The target was a spore coat protein from Alicyclobacillaceae.

Target sequence: MLEGCTMTPSEGHDVSIRGRKNIEVTGVSSVESFDVNQFSLITSGGPLAIRGTNLHMKHLDLEEGVVVIEGTLSSLDYTVDGKNSKKSLAKRLLR

Starting binder sequence: SKKLREMEEFKEFLMEEMQKLQMVGVSKKEMKLLKKKAKKEAKKILKELGDFSEEKAVKKVEEFMEKNENNKKFVGVFLQEMMIEISKLIKKAQ

Modelled complex:
Amino acid sequence: MLEGCTMTPSEGHDVSIRGRKNIEVTGVSSVESFDVNQFSLITSGGPLAIRGTNLHMKHLDLEEGVVVIEGTLSSLDYTVDGKNSKKSLAKRLLR
Amino acid sequence: SKKLREMEEFKEFLMEEMQKLQMVGVSKKEMKLLKKKAKKEAKKILKELGDFSEEKAVKKVEEFMEKNENNKKFVGVFLQEMMIEISKLIKKAQ
């Protein structure tokens, strides 16, 4: 039996944070944007923004869907309400 | 092996170039179109090398980036596709 498979999220997308300095992300299909303060990733769990300082890409394997970021983490935000949120709300209001 | 080390060095070069680029957001529609074009270019470059050389691969990527310097989105997606293709070669070399 796989450890934690019934009590944890699907293995499609995970985020592992070690000491606020090492962030491993799986389920990544592409990197939408990045700089030393932010990474925006397209993941199977949705668009994800990782903010911090001195962020650098330590490892990138888009074949396996893995990104490893080093730096100091400030926040993680699943940006569900980006461009699509504005469009969706506008449709509701215009009905 | 020497070949494997050169491939890993090329991967490091690609990561460094991606970080310098500070790529702006690419929409899902743009990403789909650019990935198709970028994948073709990445495969073409690696095929044209013949026997792999980090130095030759770097030169070809630099030429591509210079030619497309005014299209950061395309360059960014191209670098991602190069990462995918070199990762496939590394797996085959193992």
């Amino acid at each position: 039996m796989l450890e934690g498979c019934t009590m944890t999220p699907s293995e499609g997308h995970d985020v592992s944070i070690r000491g606020r300095k090492n962030i491993e992300v799986t389920g990544v299909s592409s990197v939408e944007s990045f700089d030393v303060n932010q990474f925006s990733l397209i993941t199977s769990g949705g668009p994800l923004a990782i903010r911090g300082t001195n962020l650098h890409m330590k490892h990138l394997d888009l074949e396996e869907g893995v990104v490893v970021i080093e730096g100091t983490l400030s926040s993680l935000d699943y940006t569900v309400d980006g461009k699509n949120s504005k469009k969706s709300l506008a449709k509701r209001l215009l009905r | 092996s020497k070949k494997l080390r050169e491939m890993e060095e090329f991967k490091e070069f690609l990561m460094e170039e991606m970080q310098k680029l500070q790529m702006v957001g690419v929409s899902k529609k743009e990403m789909k179109l650019l990935k198709k074009k970028a994948k073709k270019e990445a495969k073409k470059i690696l095929k044209e090398l013949g026997d792999f050389s980090e130095e030759k691969a770097v030169k070809k990527v630099e030429e591509f980036m210079e030619k497309n310097e005014n299209n950061k989105k395309f360059v960014g997606v191209f670098l991602q596709e190069m990462m995918i293709e070199i990762s496939k070669l590394i797996k085959k070399a193992q």

All structures and binding effects described here were predicted by computation, not measured in the laboratory.

## Variant 1: K28F

The binder mutation K28F was predicted to make binding weaker than in the starting design, which remained the running best. Lys28, in helix 2, had no steady contact with the target, yet with phenylalanine there the binder could not be placed with confidence. A flexible, charged side chain had become an aromatic one, but the contacts did not explain why this mattered.

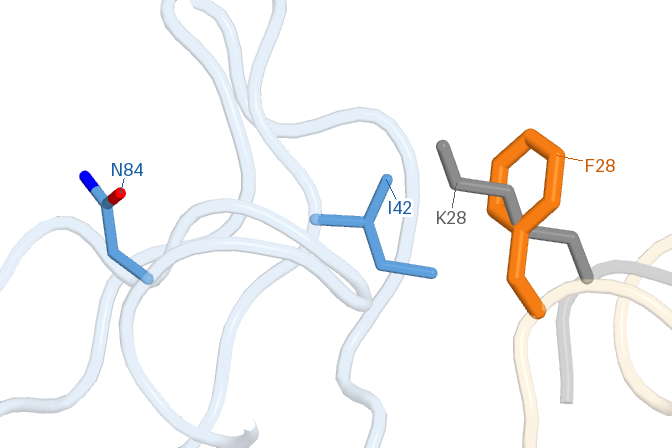
K28F is shown with target Ile42 and Asn84, with the old side chain in gray, the new one in orange and target residues in blue. These views use one predicted model apiece and draw its polar contacts as dashes; the discussion ignores those that don't recur across predictions.

## Variant 2: Q80N

Incorporating Q80N greatly reduced the predicted affinity. Gln80, in helix 4 of the binder, had formed a hydrogen bond to the backbone of target Val31 and rested against Val31 and Leu62. The variant had no reliable binding mode. Asparagine keeps the amide but is one methylene shorter, which suggested that the reach of the side chain mattered here.

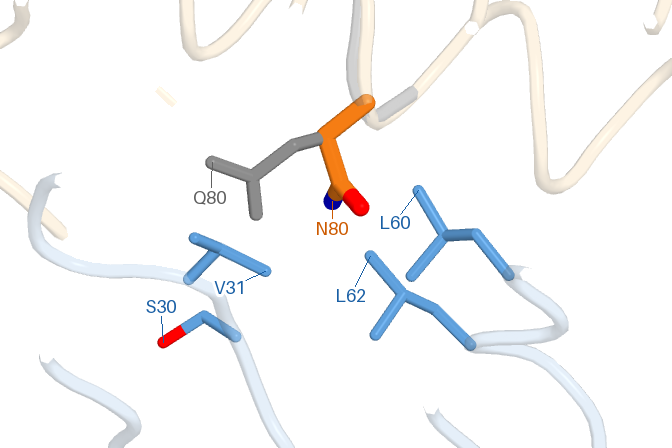
Q80N is overlaid on the earlier design's pose, with target Ser30, Val31, Leu60 and Leu62.

## Variant 3: M15Y

M15Y was computed to be a large regression from the running best. In helix 1 of the binder, Met15 had lain against His59 on a target strand, whereas the tyrosine variant gave no dependable model of the complex. Methionine can bend to follow a surface, and a broad, rigid ring may have been unable to fit the same space.

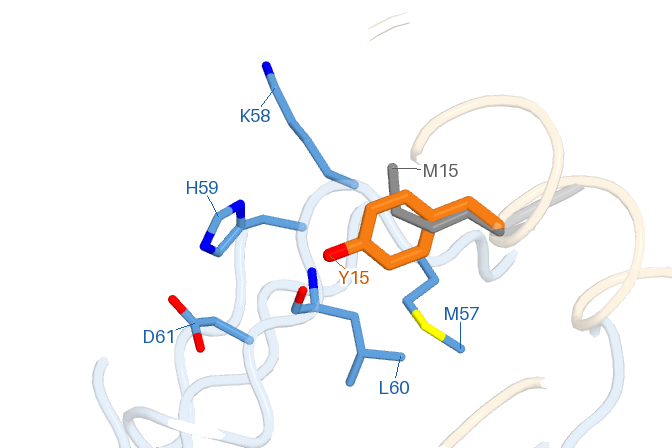
M15Y is overlaid on the earlier design's pose, with target Met57, Lys58, His59, Leu60 and Asp61.

## Variant 4: M18N

M18N was expected to weaken the complex with the target. Binder Met18, also in helix 1, had packed against target Phe34 and Leu60, and its replacement left the binder's position uncertain. Both target residues are hydrophobic, so a short, polar amide probably covered them poorly while paying a cost for leaving water.

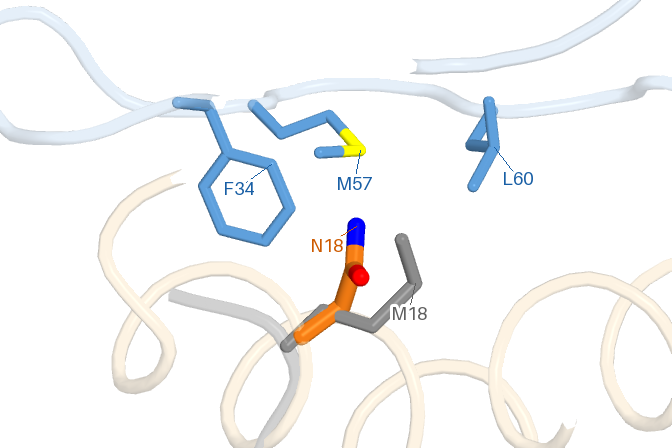
M18N is overlaid on the earlier design's pose, with target Phe34, Met57 and Leu60.

## Variant 5: Q19L

The Q19L variant underperformed the running best in the predictions. Gln19, in binder helix 1, had contacted target His56 and Met57 and hydrogen-bonded to the Met57 backbone. No convincing arrangement emerged with leucine. A branched, nonpolar side chain may have been a poor neighbour for the polar backbone groups of this target strand.

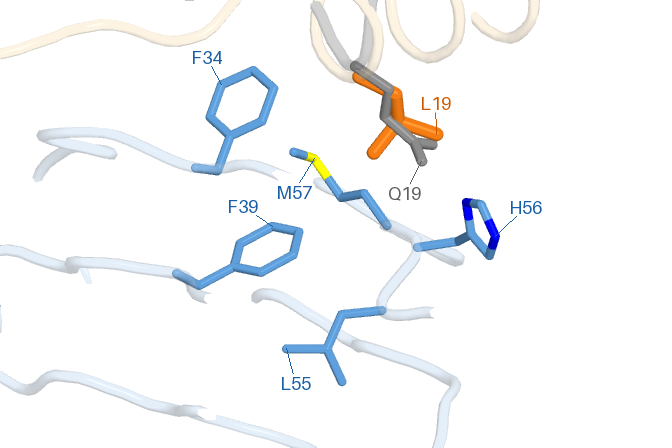
Q19L is overlaid on the earlier design's pose, with target Phe34, Phe39, Leu55, His56 and Met57.

## Variant 6: K11N

On this prediction, K11N made binding little different, and it was not carried forward. Lys11, in binder helix 1, had only grazed target His59 and Leu60, and asparagine made no steady contact. Elsewhere, binder Lys91 gained a salt bridge with target Glu63, while binder Met23 lost its contact with target Ser33. Position 11 appeared to contribute little in this pose.

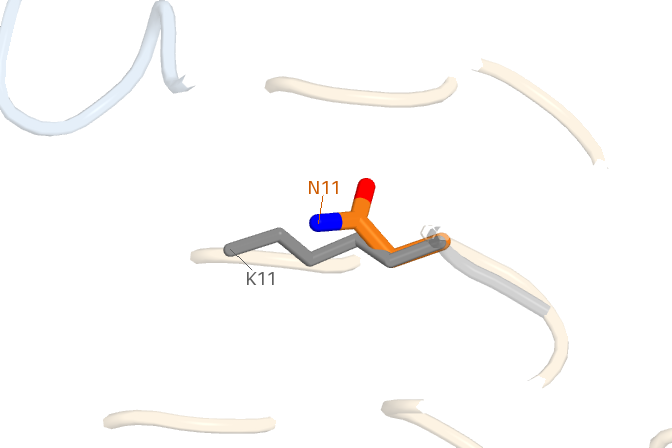
K11N is shown with the old binder overlaid on the new pose and no target residue close enough to be drawn.

## Variant 7: M15H

Incorporating M15H reduced the computed affinity. The contact between binder Met15 and target His59 gave way to a complex of uncertain geometry. Histidine was less damaging than tyrosine had been, perhaps because its ring is smaller, but both results pointed to a preference for a flexible, nonpolar chain.

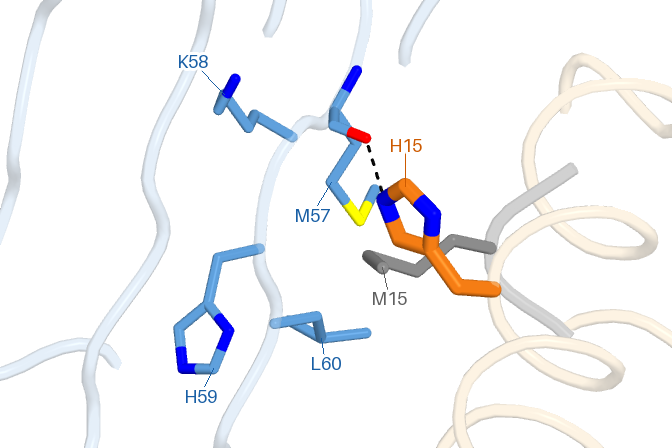
M15H is shown with target Met57, Lys58, His59 and Leu60.

## Variant 8: V26R

V26R was a predicted regression from the running best. Val26, in the loop after binder helix 1, had made only marginal contact with target Glu32. Although arginine can pair with glutamate, the variant had no well-defined pose to support such a pairing. The loop may have accommodated a compact residue more easily, but the sparse contacts left the cause open.

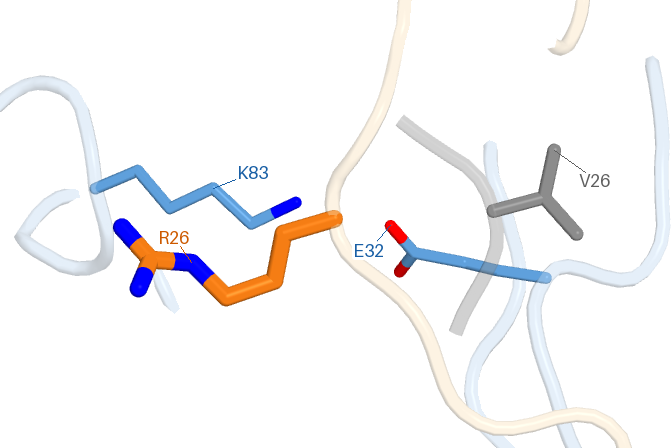
V26R is overlaid on the earlier design's pose, with target Glu32 and Lys83.

## Variant 9: M18F

M18F was expected to strengthen the complex, and this variant became the running best. Where binder Met18 had reached target Phe34 and Leu60, Phe18 kept both and added Val31 and Met57. Binder Met23 lost its contact with target Ser33.

The aromatic ring probably covered this hydrophobic patch on the target's strands more completely. Together with the loss for asparagine, the result suggested that position 18 rewarded nonpolar bulk. Subsequent variants all carried Phe18.

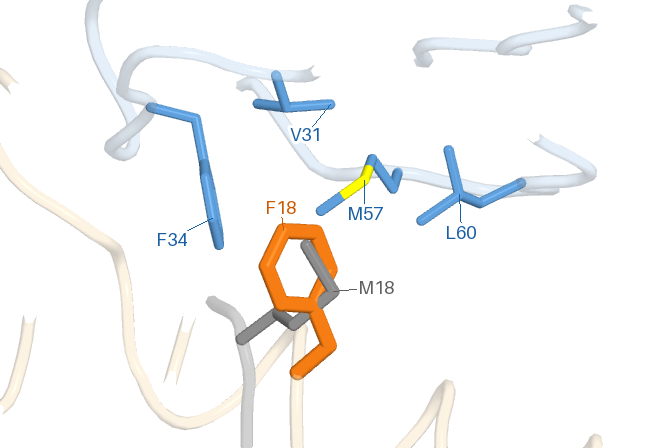
M18F is shown with target Val31, Phe34, Met57 and Leu60.

## Variant 10: K35R

In the predictions, K35R underperformed the new running best. Lysine and arginine at this position in binder helix 2 both merely brushed target Ser29 and Ser30. The positive charge was preserved, and the contacts offered no explanation for the loss.

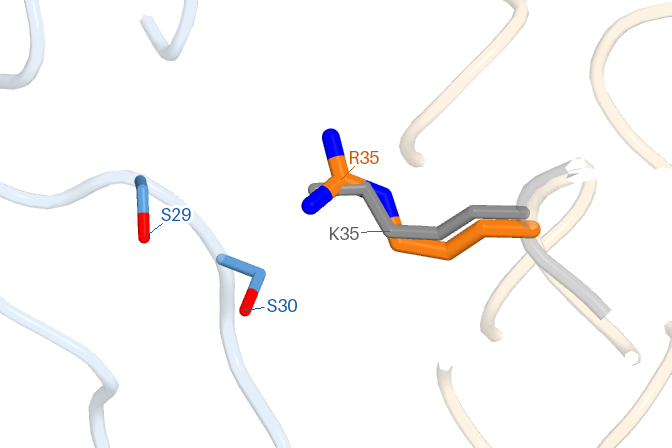
K35R is shown with target Ser29 and Ser30.

## Variant 11: K28F

K28F, now made in the Phe18 background, was predicted to make binding much weaker. In the running best, binder Lys28 lightly touched target Glu32, and the variant could not be positioned reliably. Losing a positive charge near that glutamate may have contributed. However, the mutation had also been unfavorable when Lys28 had no steady contact, so this was at most a partial explanation.

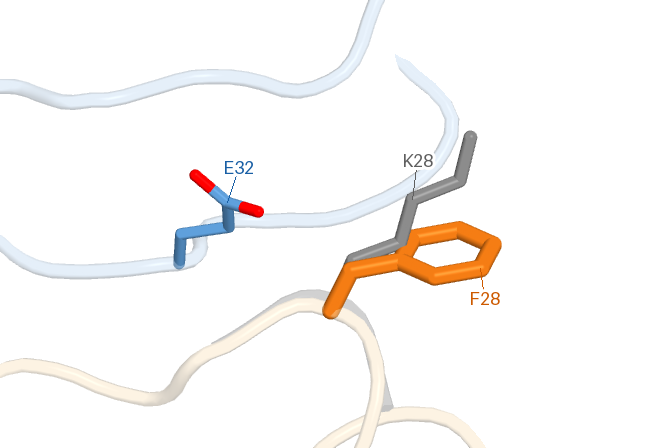
K28F is overlaid on the earlier design's pose, with target Glu32.

## Variant 12: I84H

Incorporating I84H left the predicted affinity about the same, and isoleucine was retained. Ile84, in binder helix 4, had packed against Leu62 in a target loop. Histidine kept that contact and also reached target Glu63, forming a hydrogen bond with it. The new bond brought no net benefit, possibly because it only repaid the cost of partly burying a more polar side chain.

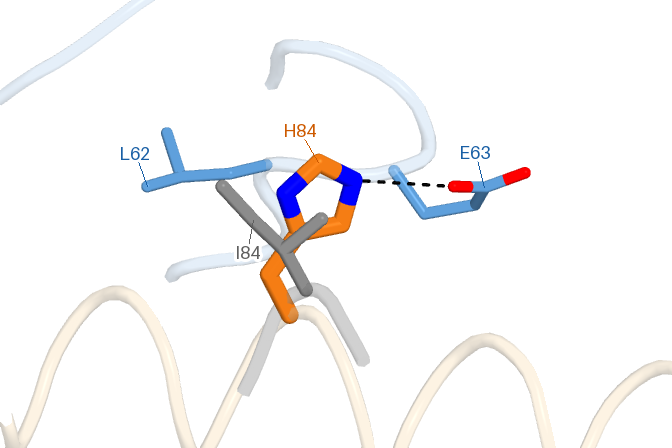
I84H is shown with target Leu62 and Glu63.

## Variant 13: K91L

K91L was modelled as a step back from the running best. Lys91, near the end of binder helix 4, had formed salt bridges with target Glu63 and Glu64, whereas leucine only skimmed Glu63. This acidic stretch offered little to a hydrophobic side chain, and the lost charge pairing was the likely cause.

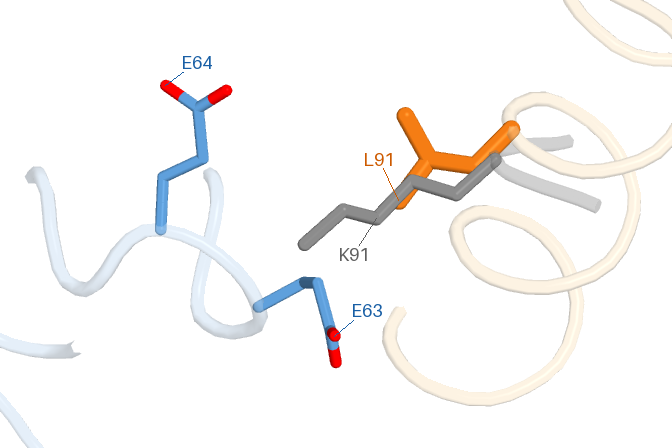
K91L is shown with target Glu63 and Glu64.

## Variant 14: M15W

M15W was expected to weaken the complex severely. In the running best, binder Met15 lay across target Met57, His59 and Leu60, but tryptophan yielded no trustworthy pose. Histidine, tyrosine and tryptophan had now all fared worse than methionine, the larger rings most of all, consistent with limited room against this strand. The aromatic bulk that suited binder position 18 thus did not suit a site one helical turn away.

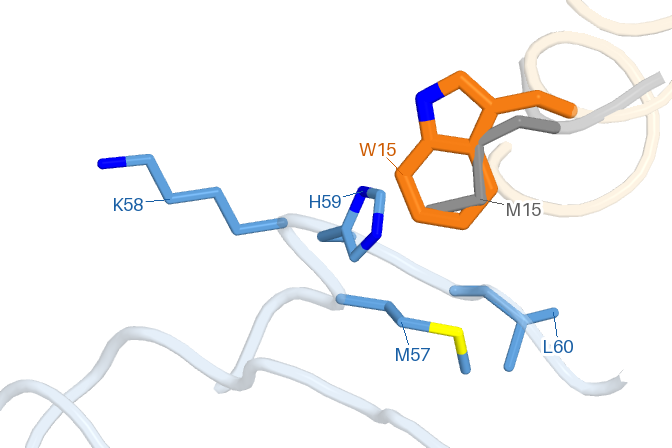
M15W is shown with target Met57, Lys58, His59 and Leu60.

## Variant 15: I84D

The I84D variant fell far short of the running best in the predictions. Binder Ile84 had rested on target Leu62, and with aspartate the binding geometry became uncertain. A short carboxylate would be expected to cover leucine poorly and might repel the adjacent target Glu63. Since histidine had been tolerated, negative charge or reduced size seemed a likelier cause than polarity alone.

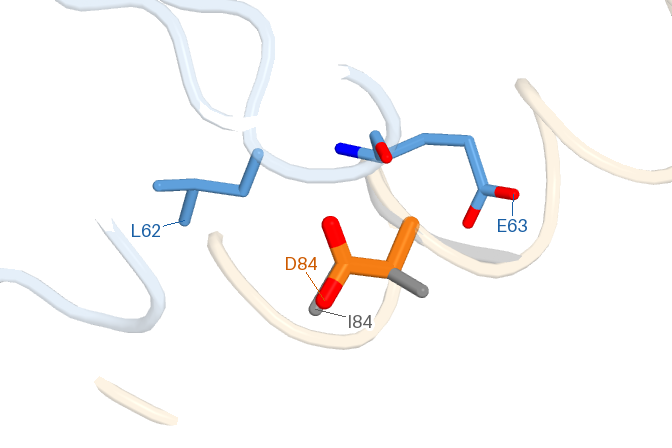
I84D is overlaid on the earlier design's pose, with target Leu62 and Glu63.

## Variant 16: K91Q

On this prediction, K91Q made binding weaker. The salt bridges from binder Lys91 to target Glu63 and Glu64 were replaced by faint contacts with the same residues. Glutamine is fairly long and polar but, like leucine, uncharged, which strengthened the inference that positive charge was the useful property here.

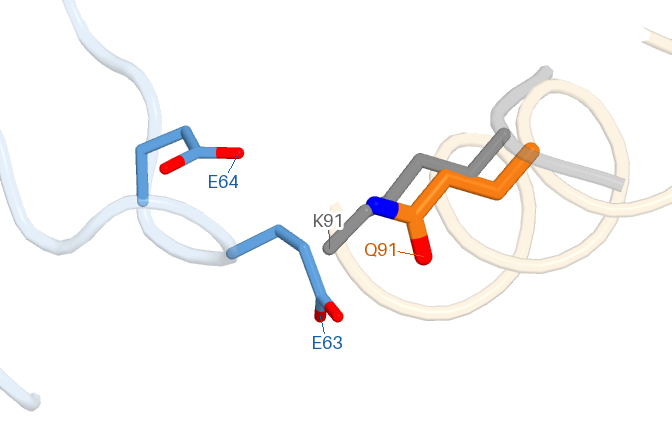
K91Q is shown with target Glu63 and Glu64.

## Variant 17: M23K

Incorporating M23K greatly boosted the predicted affinity, and the variant, carrying both Phe18 and Lys23, became the running best. Met23, in binder helix 1, had packed against target Glu32 and Phe34, with a hydrogen bond between its backbone and that of Phe34. Lys23 made only glancing contact with target Val36, and the binder shifted on the target.

In the new pose, binder Lys11 and Gln22 gained hydrogen bonds to the backbones of target Leu60 and Leu55, respectively. Binder Met15 exchanged its contact with target Leu60 for one with Lys58, while binder Phe18 lost target Val31 and Leu60. The benefit therefore probably arose from the reseating of helix 1 along the target strand, since the lysine itself touched so little. The contacts did not reveal why the mutation prompted that shift.

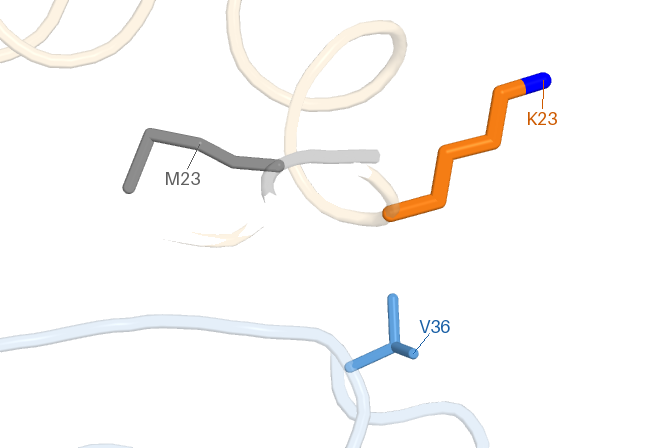
M23K is shown with target Val36, with the old binder overlaid on the new pose.

## Variant 18: G25M

G25M was a large computed regression from the running best. Gly25, in the loop after binder helix 1, had been just within reach of target Phe34 and Asp35, and methionine left the complex without a clear arrangement. Glycine permits close approach and backbone angles that are difficult for other residues, so the added side chain may have crowded the target or distorted the loop.

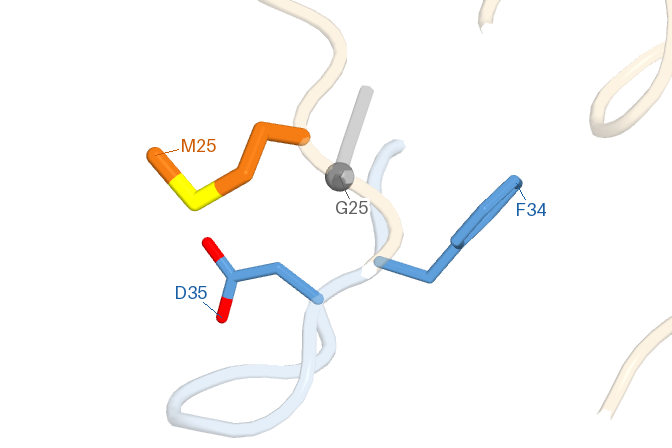
G25M is overlaid on the earlier design's pose, with target Phe34 and Asp35.

## Variant 19: Q19D

Q19D was expected to leave the strength of the complex essentially unchanged, and it was not adopted. Binder Gln19 had hydrogen-bonded to the backbone of target Met57, whereas aspartate only grazed His56 and Met57. Binder Gln22 gained packing against target Phe34 and Met57 but lost its bond to the Leu55 backbone, and binder Lys23 settled against target Val36. Binder Met15 lost contact with target Met57, as did binder Gln80 with target Phe34.

These gains and losses may have cancelled out. The hydrogen bond from position 19 appeared dispensable here, so the earlier loss with leucine might have reflected its nonpolar character, although the backgrounds differed.

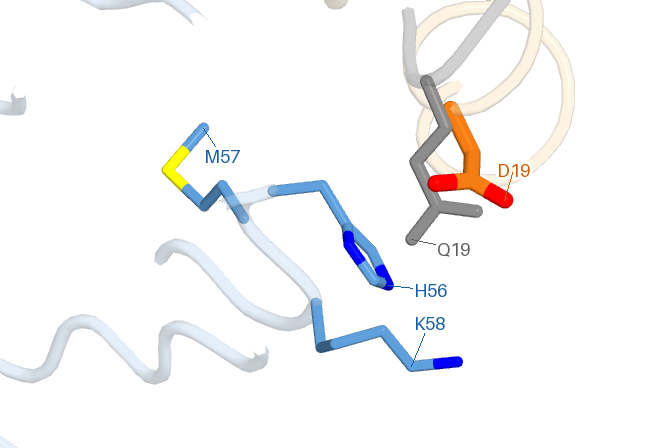
Q19D is shown with target His56, Met57 and Lys58.

## The final design and the target's preferences

The best design overall was variant 17, which combined M18F and M23K. It was predicted to bind far better than the starting design, and its interface was modelled with confidence.

Final binder sequence: SKKLREMEEFKEFLMEEFQKLQKVGVSKKEMKLLKKKAKKEAKKILKELGDFSEEKAVKKVEEFMEKNENNKKFVGVFLQEMMIEISKLIKKAQ

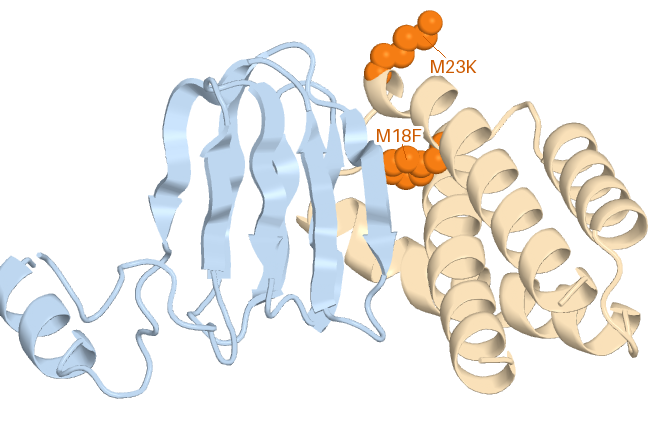
The whole final complex is shown with the target in pale blue, the binder in pale orange and the side chains changed by M18F and M23K as orange spheres.

The predictions favored a binder whose helix 1 presented an aromatic Phe18 to target Phe34 and Met57, and a flexible, nonpolar Met15 to target Met57, Lys58 and His59. Around these, the binder's polar Lys11, Gln19 and Gln22 hydrogen-bonded to the target backbone, in a pose obtained with lysine at position 23. The following loop favored Gly25 and a compact Val26, which in the final complex formed a backbone hydrogen bond with target Phe34. From helix 2, Lys28 and Met31 lay against target Glu32, with Met31 also reaching Phe34.

In binder helix 4, the predictions favored the longer amide of Gln80 beside target Val31, and isoleucine or histidine at position 84 against target Leu62. Binder Met83 covered target Leu60 but was never varied. Lysine was preferred at position 91 near the acidic target Glu63 and Glu64, although in the final pose it packed against Glu63 without a salt bridge, as did binder Lys88.

The binder changes that the predictions disfavored were rings at position 15, a small polar residue at 18, leucine at 19, added bulk at 25 or 26, phenylalanine at 28, arginine at 35, a shorter amide at 80, aspartate at 84 and loss of the positive charge at 91. Most of these were examined before the pose shifted, so they applied less certainly to the final design.